Client: The target is Ala-tRNA(Pro) hydrolase from Gammaproteobacteria: MEALLSRLGIAFNKVEHPPLPDCQAADRFGLARPGQRIKNLFLRDNYGRQHILLLTTPDKQVDLKALSRQSGLSRLGFASAERLERYLGVAPGAVSLLALAQAPQGTVALWIDEALWQGQDFQCHPLVSHQTLVIPKTGVERFCDHLGIIPKVLAVPSR

The starting nanobody, numbered sequentially, is: QVQLVESGGGLVQAGGSLRLSCAASGITVSANNMAWYRQDPGKQRALVARILSSGSAFYDDSVKGRFTISRDNAKNTVHLQMNSLKPEDTAVYYCNAFDLLTLEKYWGQGTQVTVSS

Backbone model:
Amino acid sequence: MEALLSRLGIAFNKVEHPPLPDCQAADRFGLARPGQRIKNLFLRDNYGRQHILLLTTPDKQVDLKALSRQSGLSRLGFASAERLERYLGVAPGAVSLLALAQAPQGTVALWIDEALWQGQDFQCHPLVSHQTLVIPKTGVERFCDHLGIIPKVLAVPSR
Amino acid sequence: QVQLVESGGGLVQAGGSLRLSCAASGITVSANNMAWYRQDPGKQRALVARILSSGSAFYDDSVKGRFTISRDNAKNTVHLQMNSLKPEDTAVYYCNAFDLLTLEKYWGQGTQVTVSS
Repeated sequence: MEALLSRLGIAFNKVEHPPLPDCQAADRFGLARPGQRIKNLFLRDNYGRQHILLLTTPDKQVDLKALSRQSGLSRLGFASAERLERYLGVAPGAVSLLALAQAPQGTVALWIDEALWQGQDFQCHPLVSHQTLVIPKTGVERFCDHLGIIPKVLAVPSR
Repeated sequence: QVQLVESGGGLVQAGGSLRLSCAASGITVSANNMAWYRQDPGKQRALVARILSSGSAFYDDSVKGRFTISRDNAKNTVHLQMNSLKPEDTAVYYCNAFDLLTLEKYWGQGTQVTVSS
């Protein structure tokens, strides 16, 4: 039961599925269902003081050096499993946009690849089930507004 | 319906120890993420320690090596063992639960810890 989403008036559709054993099975499932699939990357700045959840298209190979230069930040890197668990409360491989609900206020920025943001509906995984939630763009915006997060939509460079 | 009740706070001299307890009802501690936060007057609540449903534990650098978070799943209780206490540890400590299914956060009423020099 996604009580927070319902309480915020966010429309979503649940899609039941068995556990998906690998990335290819998950990719095929996502291609067969409505909504944009999301690749979630948890990044940190060079000093580990800022954390960014980056949402991009599943097929994009993000160029972190180019992204760092484009954004005017010191070298961006992938955050460790410890940082992921500390700030988003999920294990590696279980990252979801919805994990932002656990992040302490003001500690995780949200960046969205404009290529992803062309879509109108998005596939989001619940934190503890084998369901997929299809959430409209307006629902993602309401979720972010509730959390006090202003998403940064940008062109994400690829390698 | 979800209730978190902290106990074990109090006054202690520097170098001493305290054990905080958080009795939870309406939420299963082993199935969700549990944490301790602390708040200095005029500041935001800061994460002290977190234990994930997996059992993995994480600590703020200021308490690492001195504090241990644990849970008693049979009693549905979370603990914070605080050793080698410093005056800087003086704060109100809050139990926190994050329900992984509903995405809701819950807080206890807080328990005061005061470390005298």

Consultant: All structures and outcomes here are computed predictions, not measurements.

Client: Does the Ser56Lys + Leu101Glu nanobody variant lose affinity?

Consultant: No, it gains greatly in predicted affinity, and both substitutions carry forward. In CDR2, Ser56 only grazes the target's Glu85, whereas Lys56 forms a salt bridge with it. In CDR3, position 101 trades contact with target Val128 for packing against Met1 and a hydrogen bond to its backbone. Either change could drive the gain.

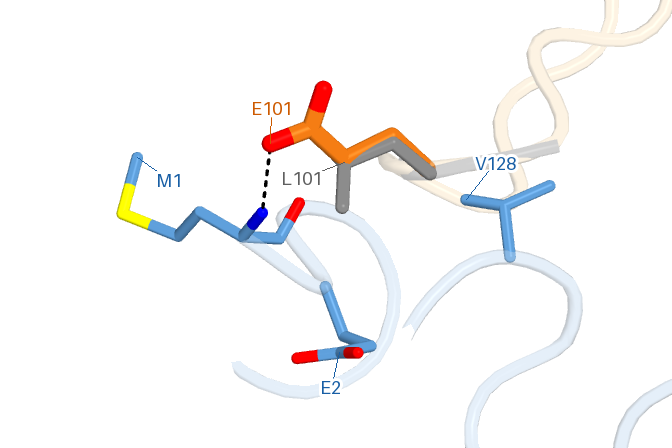
Leu101Glu, with the old side chain gray, the new one orange, and target Met1, Glu2 and Val128 blue. Throughout, dashed lines are the polar contacts of just the one model drawn; a bond that most other predictions lack is treated as absent in the text.

Client: Is Leu52Gln + Phe58Lys an upgrade over the best design so far?

Consultant: No, it's a large predicted downgrade. Leu52 rests against target Glu85 and Gly89, and Phe58 against Glu82, Glu85 and Arg86. Polar replacements may spoil that packing, but the variant cannot be placed reliably.

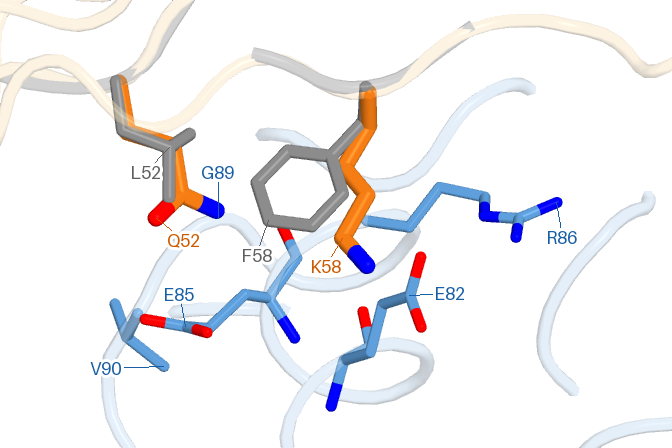
Leu52Gln + Phe58Lys overlaid on the earlier pose, near target Glu82, Glu85, Arg86 and Gly89.

Client: Is the interaction likely to be reinforced by Phe98Leu?

Consultant: No, likely badly undermined. Phe98, in CDR3, touches target Ala101, Gln102 and Leu127; the smaller leucine reaches only Gln102. The binder shifts and its Asn33 loses hydrogen bonds, suggesting that the ring anchors the pose.

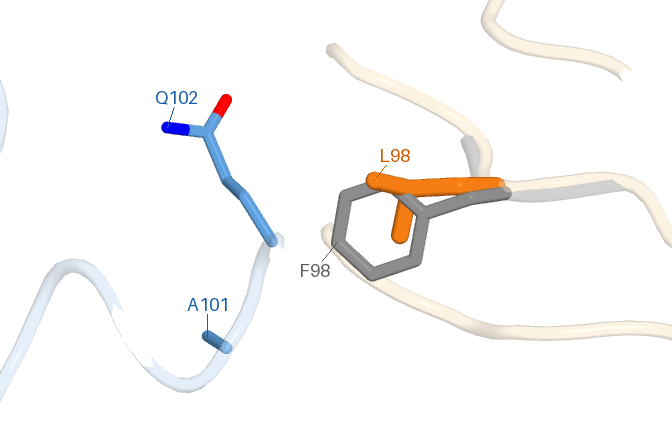
Phe98Leu near target Ala101 and Gln102, with the old binder overlaid on the new pose.

Client: Does Phe98His + Leu103Val lose affinity?

Consultant: Yes, predicted affinity falls sharply, and no dependable pose emerges. The original pair covers target Leu4, Leu98 and Leu127, a greasy patch that polar histidine and shorter valine probably fit poorly.

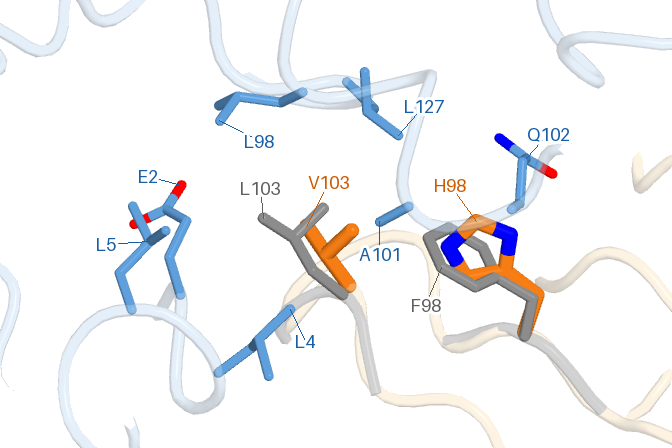
Phe98His + Leu103Val overlaid on the earlier pose, near target Leu4, Leu98, Gln102 and Leu127.

Client: Is Phe98Trp an upgrade?

Consultant: No, it's a steep predicted downgrade. The larger ring may not fit where phenylalanine meets target Ala101, Gln102 and Leu127, though the pose is too uncertain to tell.

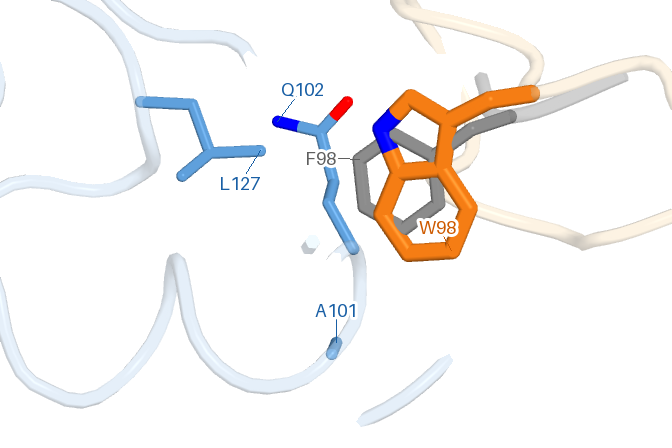
Phe98Trp with target Ala101, Gln102 and Leu127.

Client: Is Phe58Ala likely to reinforce the interaction?

Consultant: Yes, likely reinforced, so it joins the best design so far. Alanine gives up target Glu82 but keeps Glu85 and Arg86. The binder's Leu47, Arg50 and Leu52 gain contacts with target Arg86, Glu85 and Val90, respectively, so removing the ring may let its neighbors settle closer.

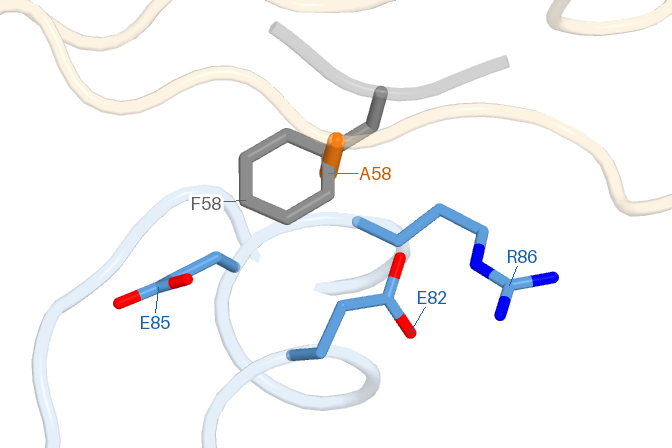
Phe58Ala with target Glu82, Glu85 and Arg86.

Client: Does Leu52Arg + Leu100Thr lose affinity?

Consultant: Yes, a large loss is predicted. Arg52 keeps leucine's contacts and forms a salt bridge with target Glu85, but the binder's Lys56 loses its own. Thr100 merely brushes target Leu127 and Val128, where leucine packs. The variant seems to swap one bridge for another while sacrificing hydrophobic contact.

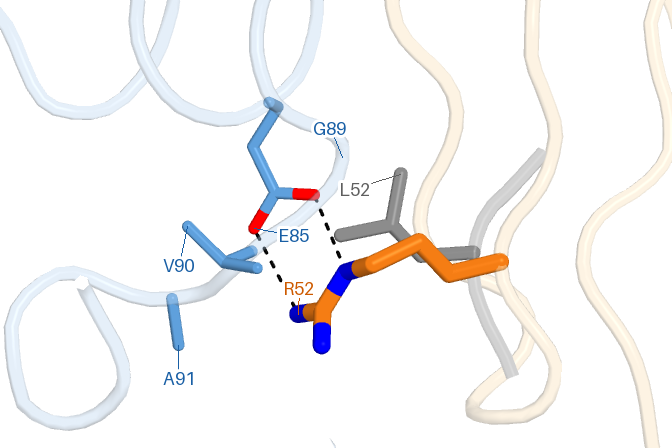
Leu52Arg with target Glu85, Gly89, Val90 and Ala91.

Client: Is Arg50Met + Glu104Met an upgrade?

Consultant: No, it's a major predicted downgrade. Arg50 hydrogen-bonds to the target backbone at Glu85, Arg86 and Gln102; methionine just rests against Gln102. Met104 still touches target Leu4 but lacks glutamate's hydrogen bond there and its salt bridge to Arg7. Packing apparently cannot replace these polar links.

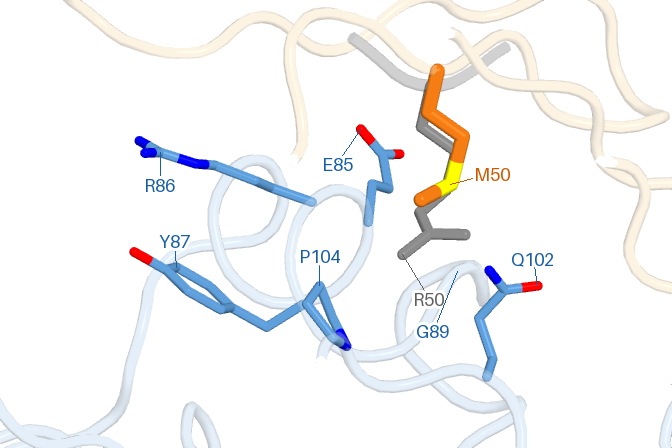
Arg50Met with target Glu85, Arg86 and Gln102.

Client: Is Glu104Arg likely to reinforce the interaction?

Consultant: No, likely undermined. The contacts with target Leu4 disappear, and the salt bridge to Arg7 gives way to neighboring positive charges, which presumably repel.

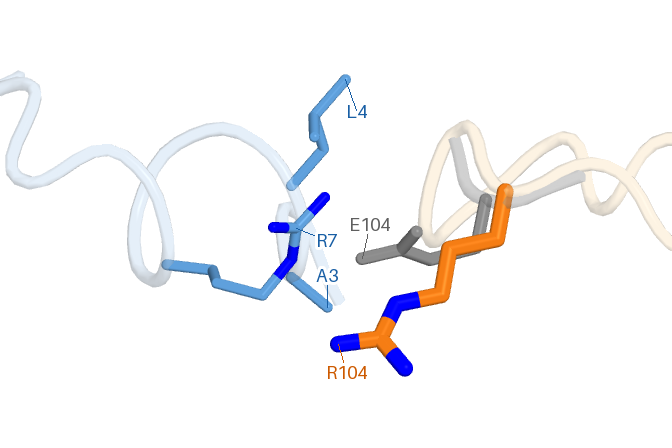
Glu104Arg with target Ala3, Leu4 and Arg7.

Client: Does Phe98Tyr lose affinity?

Consultant: Yes, predicted affinity drops steeply. Tyrosine still meets target Ala101, Gln102 and Leu127, so its contacts don't explain the drop. Its hydroxyl may be costly to bury.

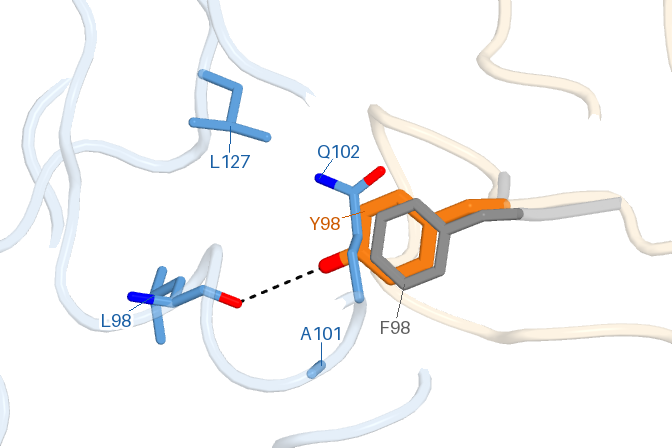
Phe98Tyr with target Leu98, Ala101, Gln102 and Leu127.

Client: Is Phe98Gln an upgrade?

Consultant: No, it's predicted to be far worse. Glutamine hydrogen-bonds to the backbone of target Ala101 and still touches Gln102, but leaves Leu127. The new bond seems poor compensation for the ring's nonpolar surface.

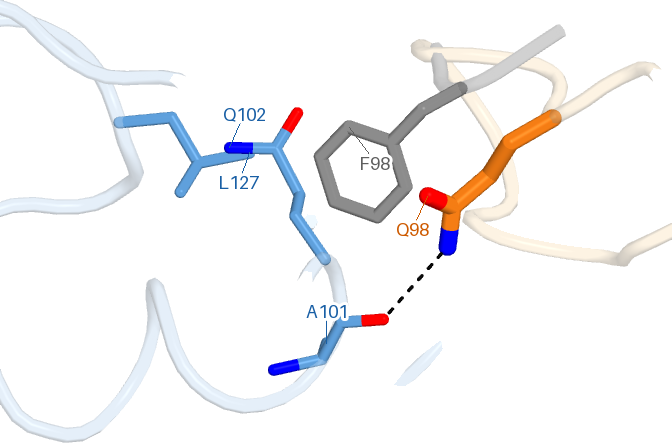
Phe98Gln with target Ala101, Gln102 and Leu127.

Client: Is Tyr59Gln + Leu103Asn likely to reinforce the interaction?

Consultant: No, likely severely undermined. Position 59 keeps its backbone hydrogen bond to target Arg86. Asn103, however, abandons target Glu2, Leu4, Leu5, Leu98 and Leu127 for Met1, and the binder's Phe98 and Leu100 also lose Leu127. Disruption of this hydrophobic cluster is a plausible cause, though neither substitution is isolated.

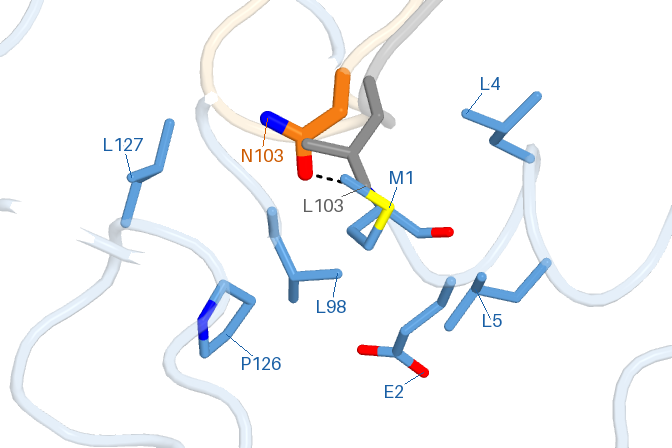
Leu103Asn with target Met1, Leu4, Leu5, Leu98 and Leu127.

Client: Does Lys56Ser + Glu101Ser lose affinity?

Consultant: No, predicted affinity is roughly preserved, and the best design so far stays unchanged. Ser56 replaces the salt bridge to target Glu85 with a hydrogen bond, while Ser101 only skims Met1, where glutamate packs. Neither charge appears essential.

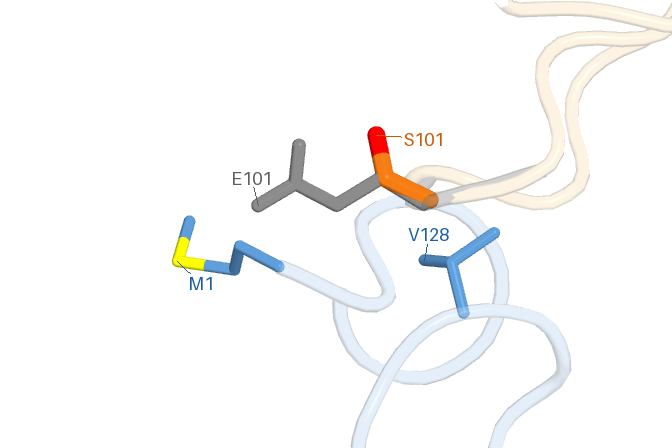
Glu101Ser with target Met1 and Val128.

Client: Is Glu101Arg an upgrade?

Consultant: No, it's a predicted sideways move and isn't kept. Arginine reverses the charge and largely loses contact with target Met1, suggesting that this contact contributes little.

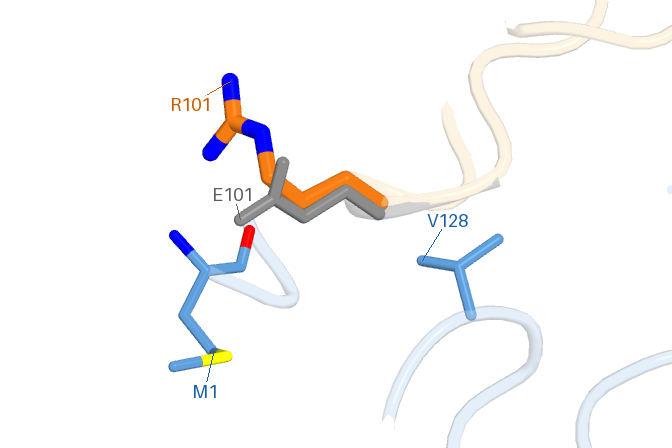
Glu101Arg with target Met1 and Val128.

Client: Is Leu52Ile likely to reinforce the interaction?

Consultant: No, likely left as is, so leucine stays. Isoleucine loses target Val90 but retains Glu85 and Gly89; a similarly sized hydrophobic side chain seems sufficient.

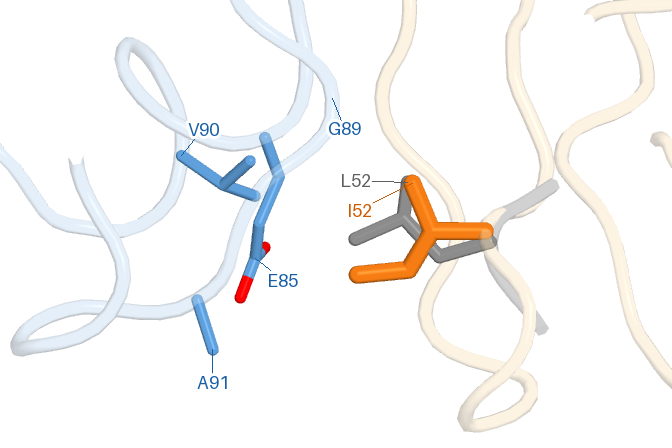
Leu52Ile with target Glu85, Gly89 and Val90.

Client: Does Tyr59Glu + Glu101Pro lose affinity?

Consultant: Yes, a loss is predicted. Glu59 loses the backbone hydrogen bond to target Arg86 and brings negative charge near Glu82. Pro101 touches target Val128 instead of Met1 and may constrain CDR3. Either could be responsible.

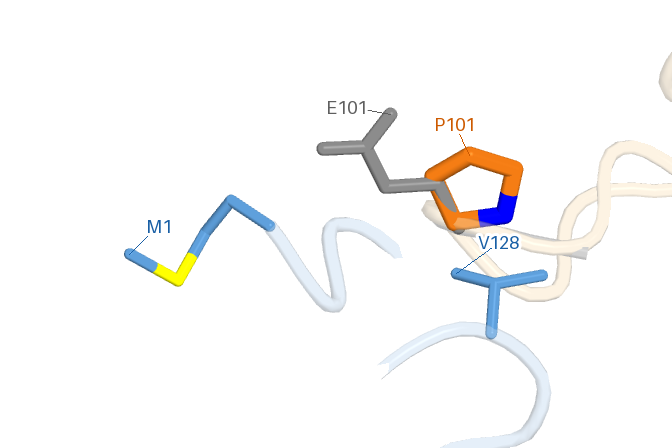
Glu101Pro with target Met1 and Val128.

Client: Is Leu52Ser + Tyr59Asp an upgrade?

Consultant: No, it's a large predicted downgrade. Ser52 exchanges packing against target Glu85, Gly89 and Val90 for a hydrogen bond to Glu85, and the binder's Lys56 loses its salt bridge. Asp59 keeps the backbone bond to target Arg86 but sits near Glu82. Lost packing and repulsion may both contribute.

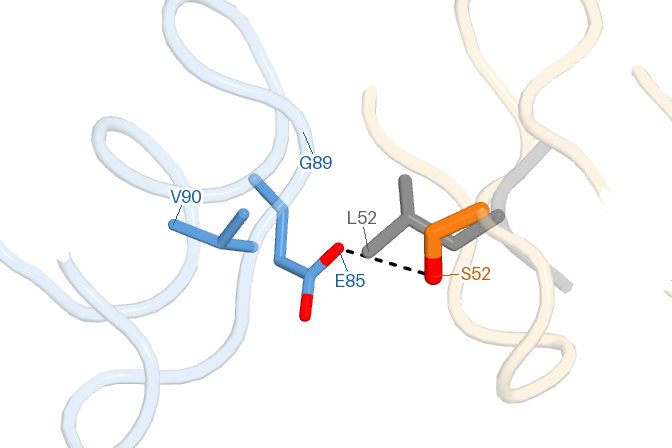
Leu52Ser with target Glu85, Gly89 and Val90.

Client: Which design is best overall?

Consultant: Ser56Lys + Phe58Ala + Leu101Glu, predicted to bind far better than the start: QVQLVESGGGLVQAGGSLRLSCAASGITVSANNMAWYRQDPGKQRALVARILSSGKAAYDDSVKGRFTISRDNAKNTVHLQMNSLKPEDTAVYYCNAFDLETLEKYWGQGTQVTVSS

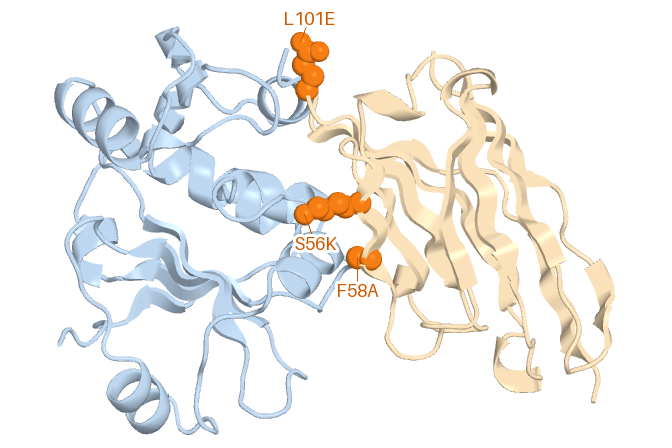
The final complex, with the target pale blue, the binder pale orange, and Ser56Lys, Phe58Ala and Leu101Glu as orange spheres.

Client: What does this target want from a binder?

Consultant: The predictions favor a hydrophobic CDR3 core of Phe98, Leu100 and Leu103 against the target patch around Leu4, Leu98 and Leu127. The evidence is firmest for Phe98, where leucine, tryptophan, tyrosine and glutamine each fare far worse; the two leucines change only in paired substitutions.

Around that core, they favor acidic Glu104 facing target Arg7, Arg50 bonding to the target backbone, leucine or isoleucine at binder position 52, and small alanine over phenylalanine at 58. Positions 56 and 101 are more forgiving: lysine or serine suits the former, and glutamate, serine or arginine the latter.

They argue against replacing Phe98 or putting a positive charge at 104 and, more tentatively, against polar residues at 52, 100 or 103 and acidic ones at 59.